Interviewer: The target is a bacterial DUF3467 domain-containing protein: MGPERTSSRNENAVEGRYANFFKIGYNSAEFIIVYGQYYPENDQAELCGRIITHPSYAKSLLSALQATVDEYELKFGEIQQDSDR

The starting minibinder is: DPPYRVTIEPDGDRVTVRIRRNPDAPEPEPGYALVKLTDDDGYIWFVALPLRPNARYSFPFKGADYEVQ

This is the structural model for those sequences.
Amino acid sequence: MGPERTSSRNENAVEGRYANFFKIGYNSAEFIIVYGQYYPENDQAELCGRIITHPSYAKSLLSALQATVDEYELKFGEIQQDSDR
Amino acid sequence: DPPYRVTIEPDGDRVTVRIRRNPDAPEPEPGYALVKLTDDDGYIWFVALPLRPNARYSFPFKGADYEVQ
């Protein structure tokens, strides 16, 4: 069941995008999360999109991501870069 | 000695982050280099890049300041 399953079942479904590069910034008013793909073949990251949100929601996102990482590691072991060391 | 040396090389509207292994240091644990970037509009940006020997990461960015955390 690949990503196509989600697109074919919901006319408002959000397309999935693989991302392995993130650039996260802020100013006094907002957080900006840029995501993209890094290609080791030519050392380049291509930016795929931007999410602009209020700092309070960025804080909520951080909490949700941490909880998700914690649950993942409980089930599958500690996340390692590419592999364990 | 730190196990990696991380350098930041701006070039126009791109930046390249280079990671070089320090051969005199013990084999390091896996991790990320955290890079702080300040753009021309005053925005602060962070990028976390996998620490791999002799890796290079080039991406769009134009700014006034760059710092390895």

Designer: All the structures and changes in binding discussed here are predictions, not measurements.

Interviewer: The first mutant has Y to F at position 57 of the binder, where the tyrosine rests against the target's Y38. What happens?

Designer: Computed binding stays level, so the starting design remains the parent. Phenylalanine keeps that contact, suggesting the hydroxyl is dispensable.

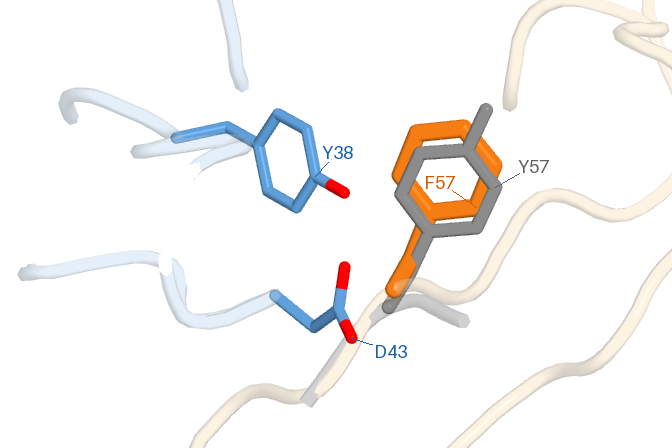
Y to F at position 57 near target Y38 and D43, with the old side chain gray, the new one orange and target residues blue. Throughout, dashed lines are the polar contacts of just the one model drawn; the text follows the consensus of the predictions, so the two can differ.

Interviewer: What about W to S at position 45? This strand tryptophan covers the target's K23, I24, G25, I32 and V34.

Designer: That is predicted to destabilize the complex, and the binder can no longer be placed reliably. Serine is probably too small and polar for this largely hydrophobic patch.

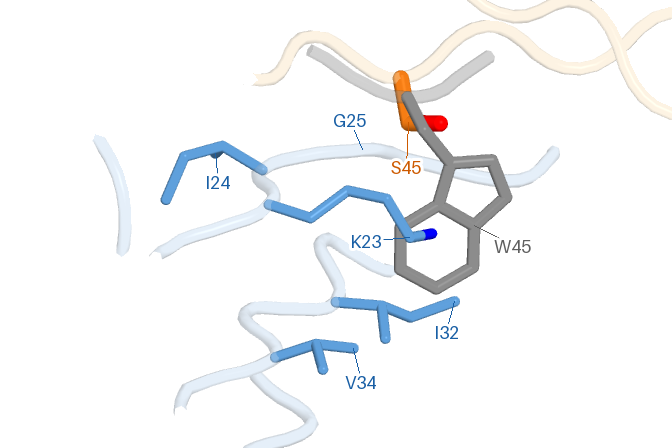
W to S at position 45, with target K23, I24, G25, I32 and V34.

Interviewer: And R to K at position 20, a strand site with no lasting target contact?

Designer: Predicted binding hardly moves. Lysine keeps the charge and also stays off the target, while the binder's F61 settles against target K23.

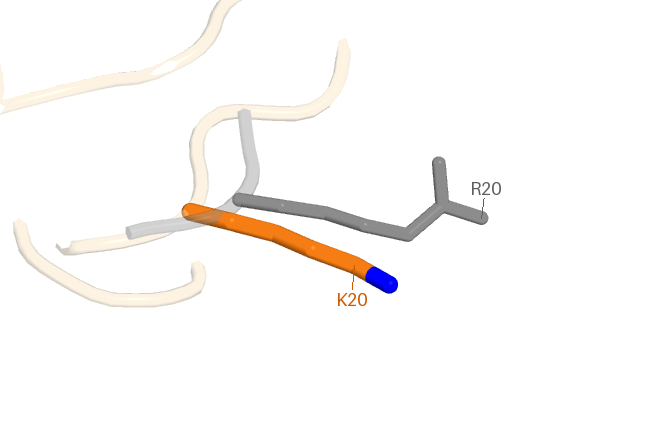
R to K at position 20, with no target residue nearby.

Interviewer: The binder's P50 lies against target Q81. How does P to T at position 50 fare?

Designer: About like the parent in computed binding. Threonine only grazes Q81, and binder F61 again meets target K23, so the proline seems replaceable.

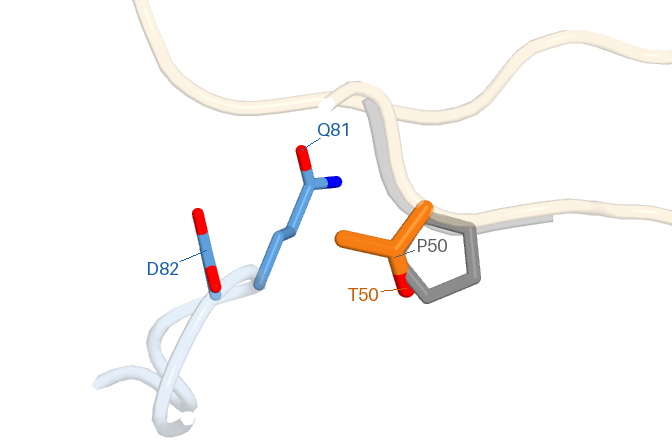
P to T at position 50, with target Q81 and D82.

Interviewer: Next come S to M at position 58, F to L at 59 and F to W at 61. The serine pairs its backbone with target D43 and A45, the first phenylalanine contacts target F21 and K23, and the second brushes K23.

Designer: Computed binding goes down, leaving no trustworthy bound arrangement. Reshaping this stretch may disturb the strand pairing, but no single replacement can be blamed.

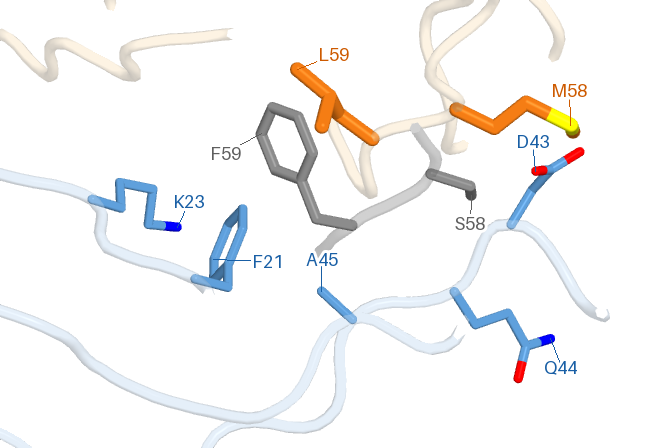
S to M at position 58 and F to L at 59, with target F21, K23, D43, Q44 and A45.

Interviewer: On the same strand, what about R to A at position 56? The arginine touches target D43, and its backbone hydrogen-bonds to target Y38.

Designer: This is predicted to stabilize the complex, and the mutant becomes the parent. Alanine keeps both interactions, so the long charged side chain seems unnecessary, though the contacts don't explain the gain.

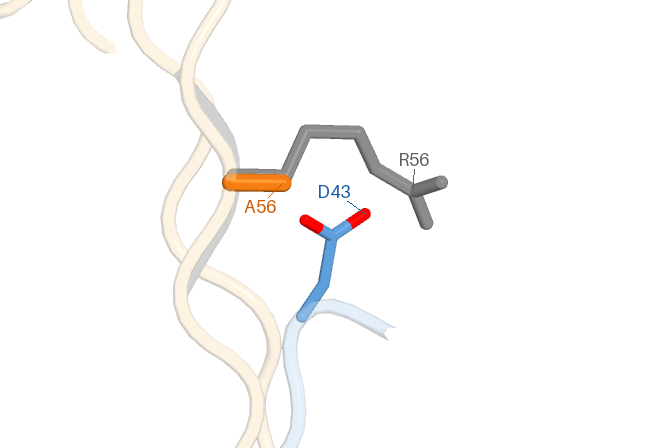
R to A at position 56, with target D43.

Interviewer: Now take G to N at position 31, W to L at 45 and S to H at 58. The glycine backbone bonds to target Q81, the tryptophan covers its hydrophobic patch, and the serine pairs with target D43 and A45 while touching Q44.

Designer: Together they are predicted to destabilize the complex, and the binder's placement becomes uncertain. Losing the tryptophan is a plausible cause, given the earlier serine mutant, but the others may contribute.

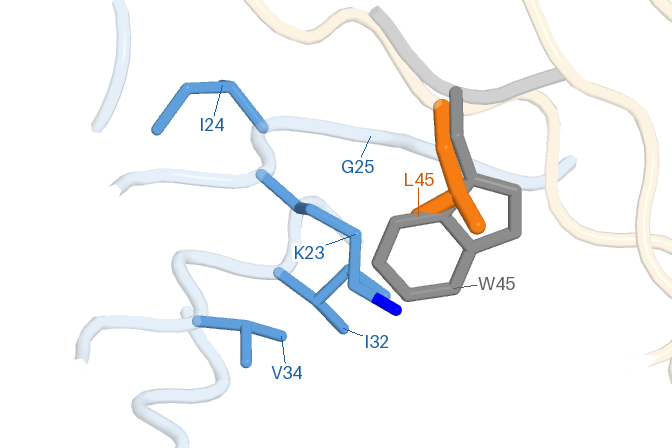
W to L at position 45, with target K23, I24, G25, I32 and V34.

Interviewer: What does L to V at position 37 do? That strand leucine just reaches target K23.

Designer: Computed binding holds steady. The shorter valine loses that marginal contact, which probably contributes little.

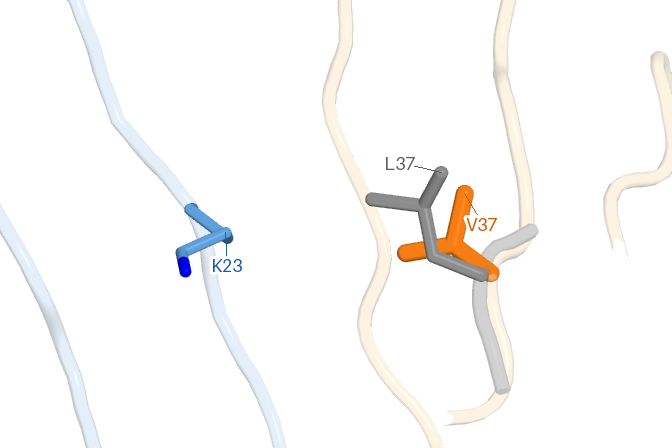
L to V at position 37, with target K23.

Interviewer: And A to I at position 56, where alanine meets target Y38 and D43?

Designer: Predicted stability is much the same, so alanine stays. Isoleucine preserves the backbone bond to Y38 and the packing against D43, suggesting room for a larger side chain. A salt bridge appears between binder R52 and target D82, without evident benefit.

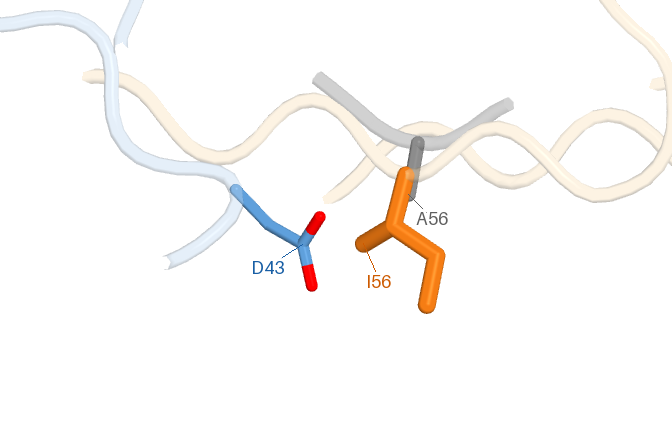
A to I at position 56, with target D43.

Interviewer: The binder's I44 pairs its backbone with target Y26 and leans against that residue. What follows from I to V at position 44?

Designer: No real shift in computed binding. Valine loses the backbone hydrogen bond but still touches Y26, which may be enough here.

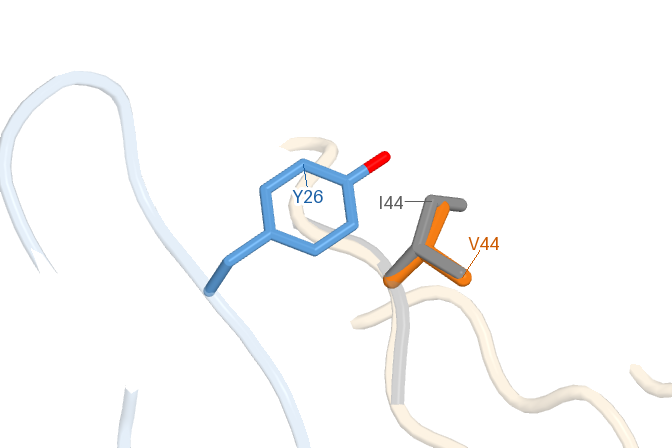
I to V at position 44, with target Y26.

Interviewer: How about E to L at position 27, a loop site without a persistent target contact?

Designer: It is predicted to be neutral. Leucine finds no partner either, and the backbone bond from binder P60 to target K23 drops out at no apparent cost.

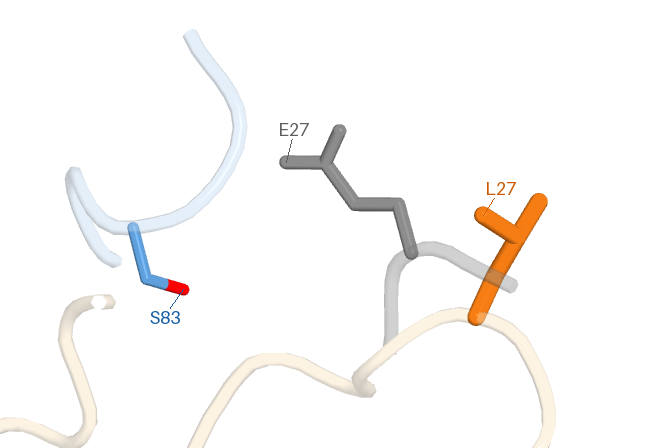
E to L at position 27, with target S83.

Interviewer: Another mutant combines Y to N at position 43, P to D at 53 and A to R at 56. In this parent, the tyrosine touches target N27, the proline has no regular partner, and the alanine meets target Y38 and D43.

Designer: Computed binding is essentially unchanged, so the parent stays. Those contacts persist, binder R14 bonds to the backbone of target A45, and binder R52 forms a salt bridge with target D82. Since arginine at 56 is less favorable on its own, the other replacements may offset its return.

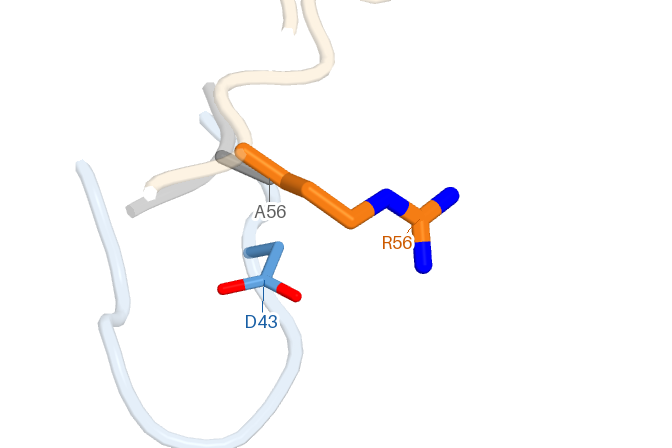
A to R at position 56, with target D43.

Interviewer: What about F to H at position 61? This loop phenylalanine now sits against target K23.

Designer: Computed binding goes up, making this the new parent. Histidine keeps the packing and adds a hydrogen bond to K23. That likely helps, as an unprotonated ring nitrogen can accept a bond from lysine. Elsewhere, binder R14 bonds to the backbone of target A45, and binder Y43 touches and bonds to target E30.

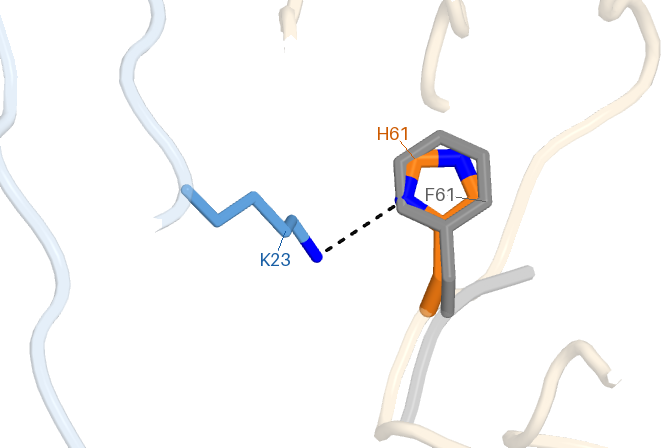
F to H at position 61, with target K23.

Interviewer: And F to V at position 59, where the ring contacts target F21 and K23?

Designer: That is predicted to destabilize the complex severely. Valine still reaches F21 but loses K23. The ring probably spans the target's aromatic side chain and the lysine's hydrocarbon stem, which valine is too short to do.

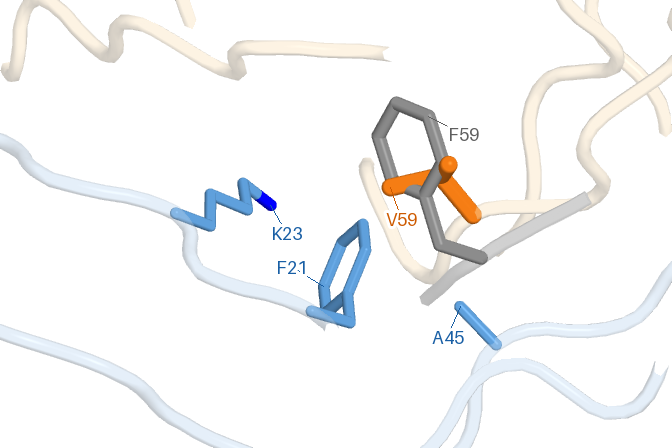
F to V at position 59, with target F21, K23 and A45.

Interviewer: Consider Y to H at position 43, W to E at 45 and F to E at 46. The tyrosine contacts target Y26, N27, E30 and I32, the tryptophan covers its usual patch, and the phenylalanine pairs its backbone with target I24.

Designer: Computed binding goes down sharply, with no dependable model of the complex. Putting negative charges beside a hydrophobic surface is probably costly, although the replacements can't be separated.

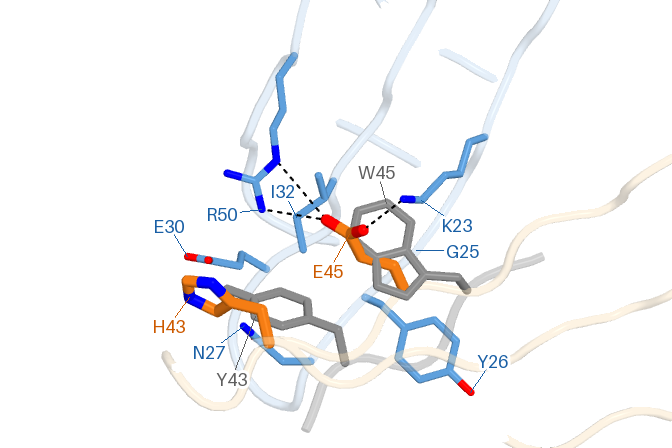
W to E at position 45 and Y to H at 43, with target residues including K23, Y26, N27, E30 and I32.

Interviewer: Then there is Y to D at position 32, G to D at 42 and Y to F at 43. Binder Y32 touches target Q81, and G42 skims target Y26 and N27. Binder Y43 has the contacts just described, including hydrogen bonds to target N27 and E30.

Designer: The combination is predicted to stabilize the complex and is carried forward. Binder D32 hydrogen-bonds to target Q81 and forms a salt bridge with target R85, which also engages binder G31, P50 and R52. Binder D42 remains peripheral, while F43 gives up the hydrogen bonds but extends its packing to target G25. Securing the target's tail may explain the gain, though no replacement is isolated.

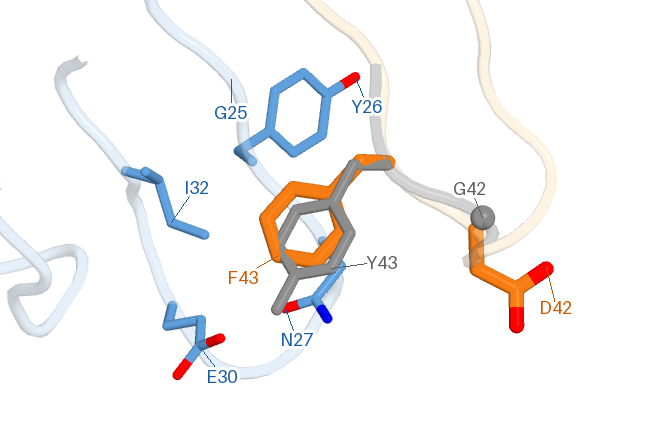
Y to F at position 43 and G to D at 42, with target G25, Y26, N27, E30 and I32.

Interviewer: What of D to S at position 1, where the binder makes no sustained target contact?

Designer: Computed binding stays where it is. Serine is likewise uninvolved, so the charge here probably matters little.

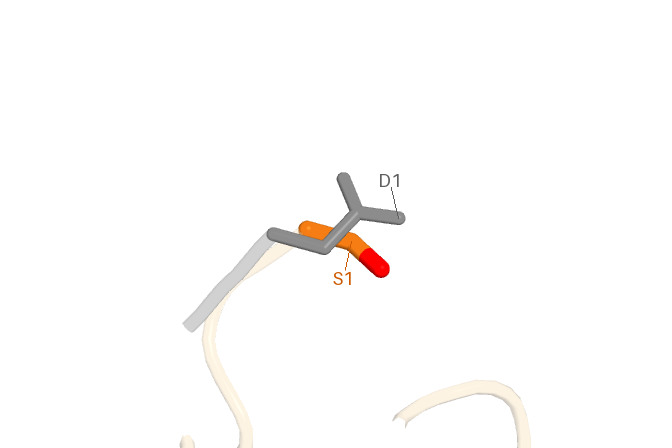
D to S at position 1, with no target residue nearby.

Interviewer: And F to M at position 46, whose backbone pairs with target I24?

Designer: The complex is predicted to be about as stable as the parent's. Methionine keeps the same pairing.

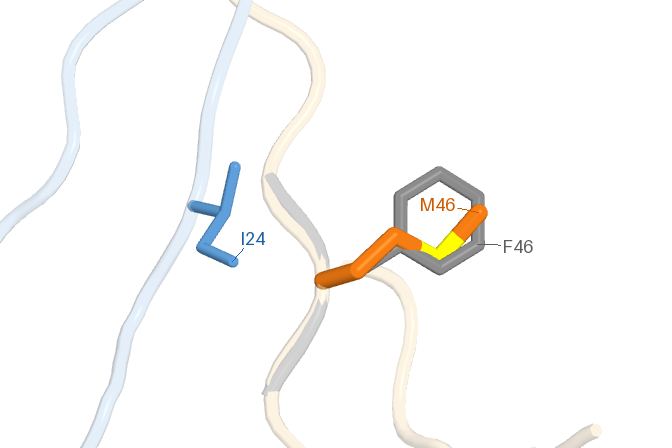
F to M at position 46, with target I24.

Interviewer: How does F to L at position 46 compare, starting from that same contact?

Designer: Computed binding is again level, and phenylalanine stays. Leucine also pairs with target I24, suggesting this position works mainly through its backbone, at least among hydrophobic residues.

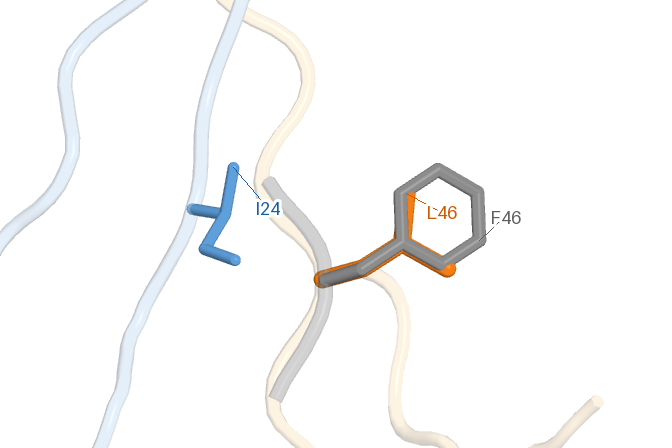
F to L at position 46, with target I24.

Interviewer: Which design comes out best overall?

Designer: The one with Y to D at position 32, G to D at 42, Y to F at 43, R to A at 56 and F to H at 61. Its computed binding is far above the starting design's, and its interface is modelled with confidence.

Its sequence is: DPPYRVTIEPDGDRVTVRIRRNPDAPEPEPGDALVKLTDDDDFIWFVALPLRPNAAYSFPHKGADYEVQ

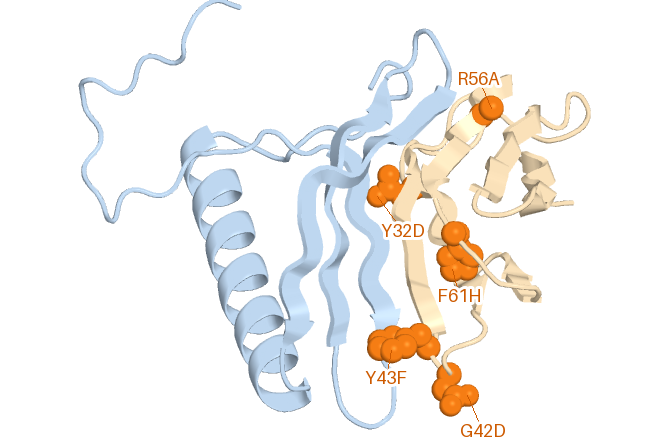
The final complex, with the target pale blue, the binder pale orange and side chains that differ from the start as orange spheres.

Interviewer: So what does this target want from a binder?

Designer: The predictions favor strand pairing backed by large hydrophobic side chains. Binder I44 and F46 pair with target Y26 and I24, and binder S58 with target D43 and A45. They favor tryptophan at 45 over the patch around target I32 and V34, and phenylalanine at 59 across target F21 and K23, with binder V47 and L49 also against F21.

Around that core, they favor histidine at 61 to bond with target K23, and alanine or isoleucine at 56. An aspartate at 32 facing target R85 and a phenylalanine at 43 are supported only as a set with binder D42. Positions 44, 46 and 57 tolerate similar hydrophobic residues. The predictions argue against shrinking the aromatics at 45 or 59 and, from a combined mutant, against acidic residues at 45 and 46.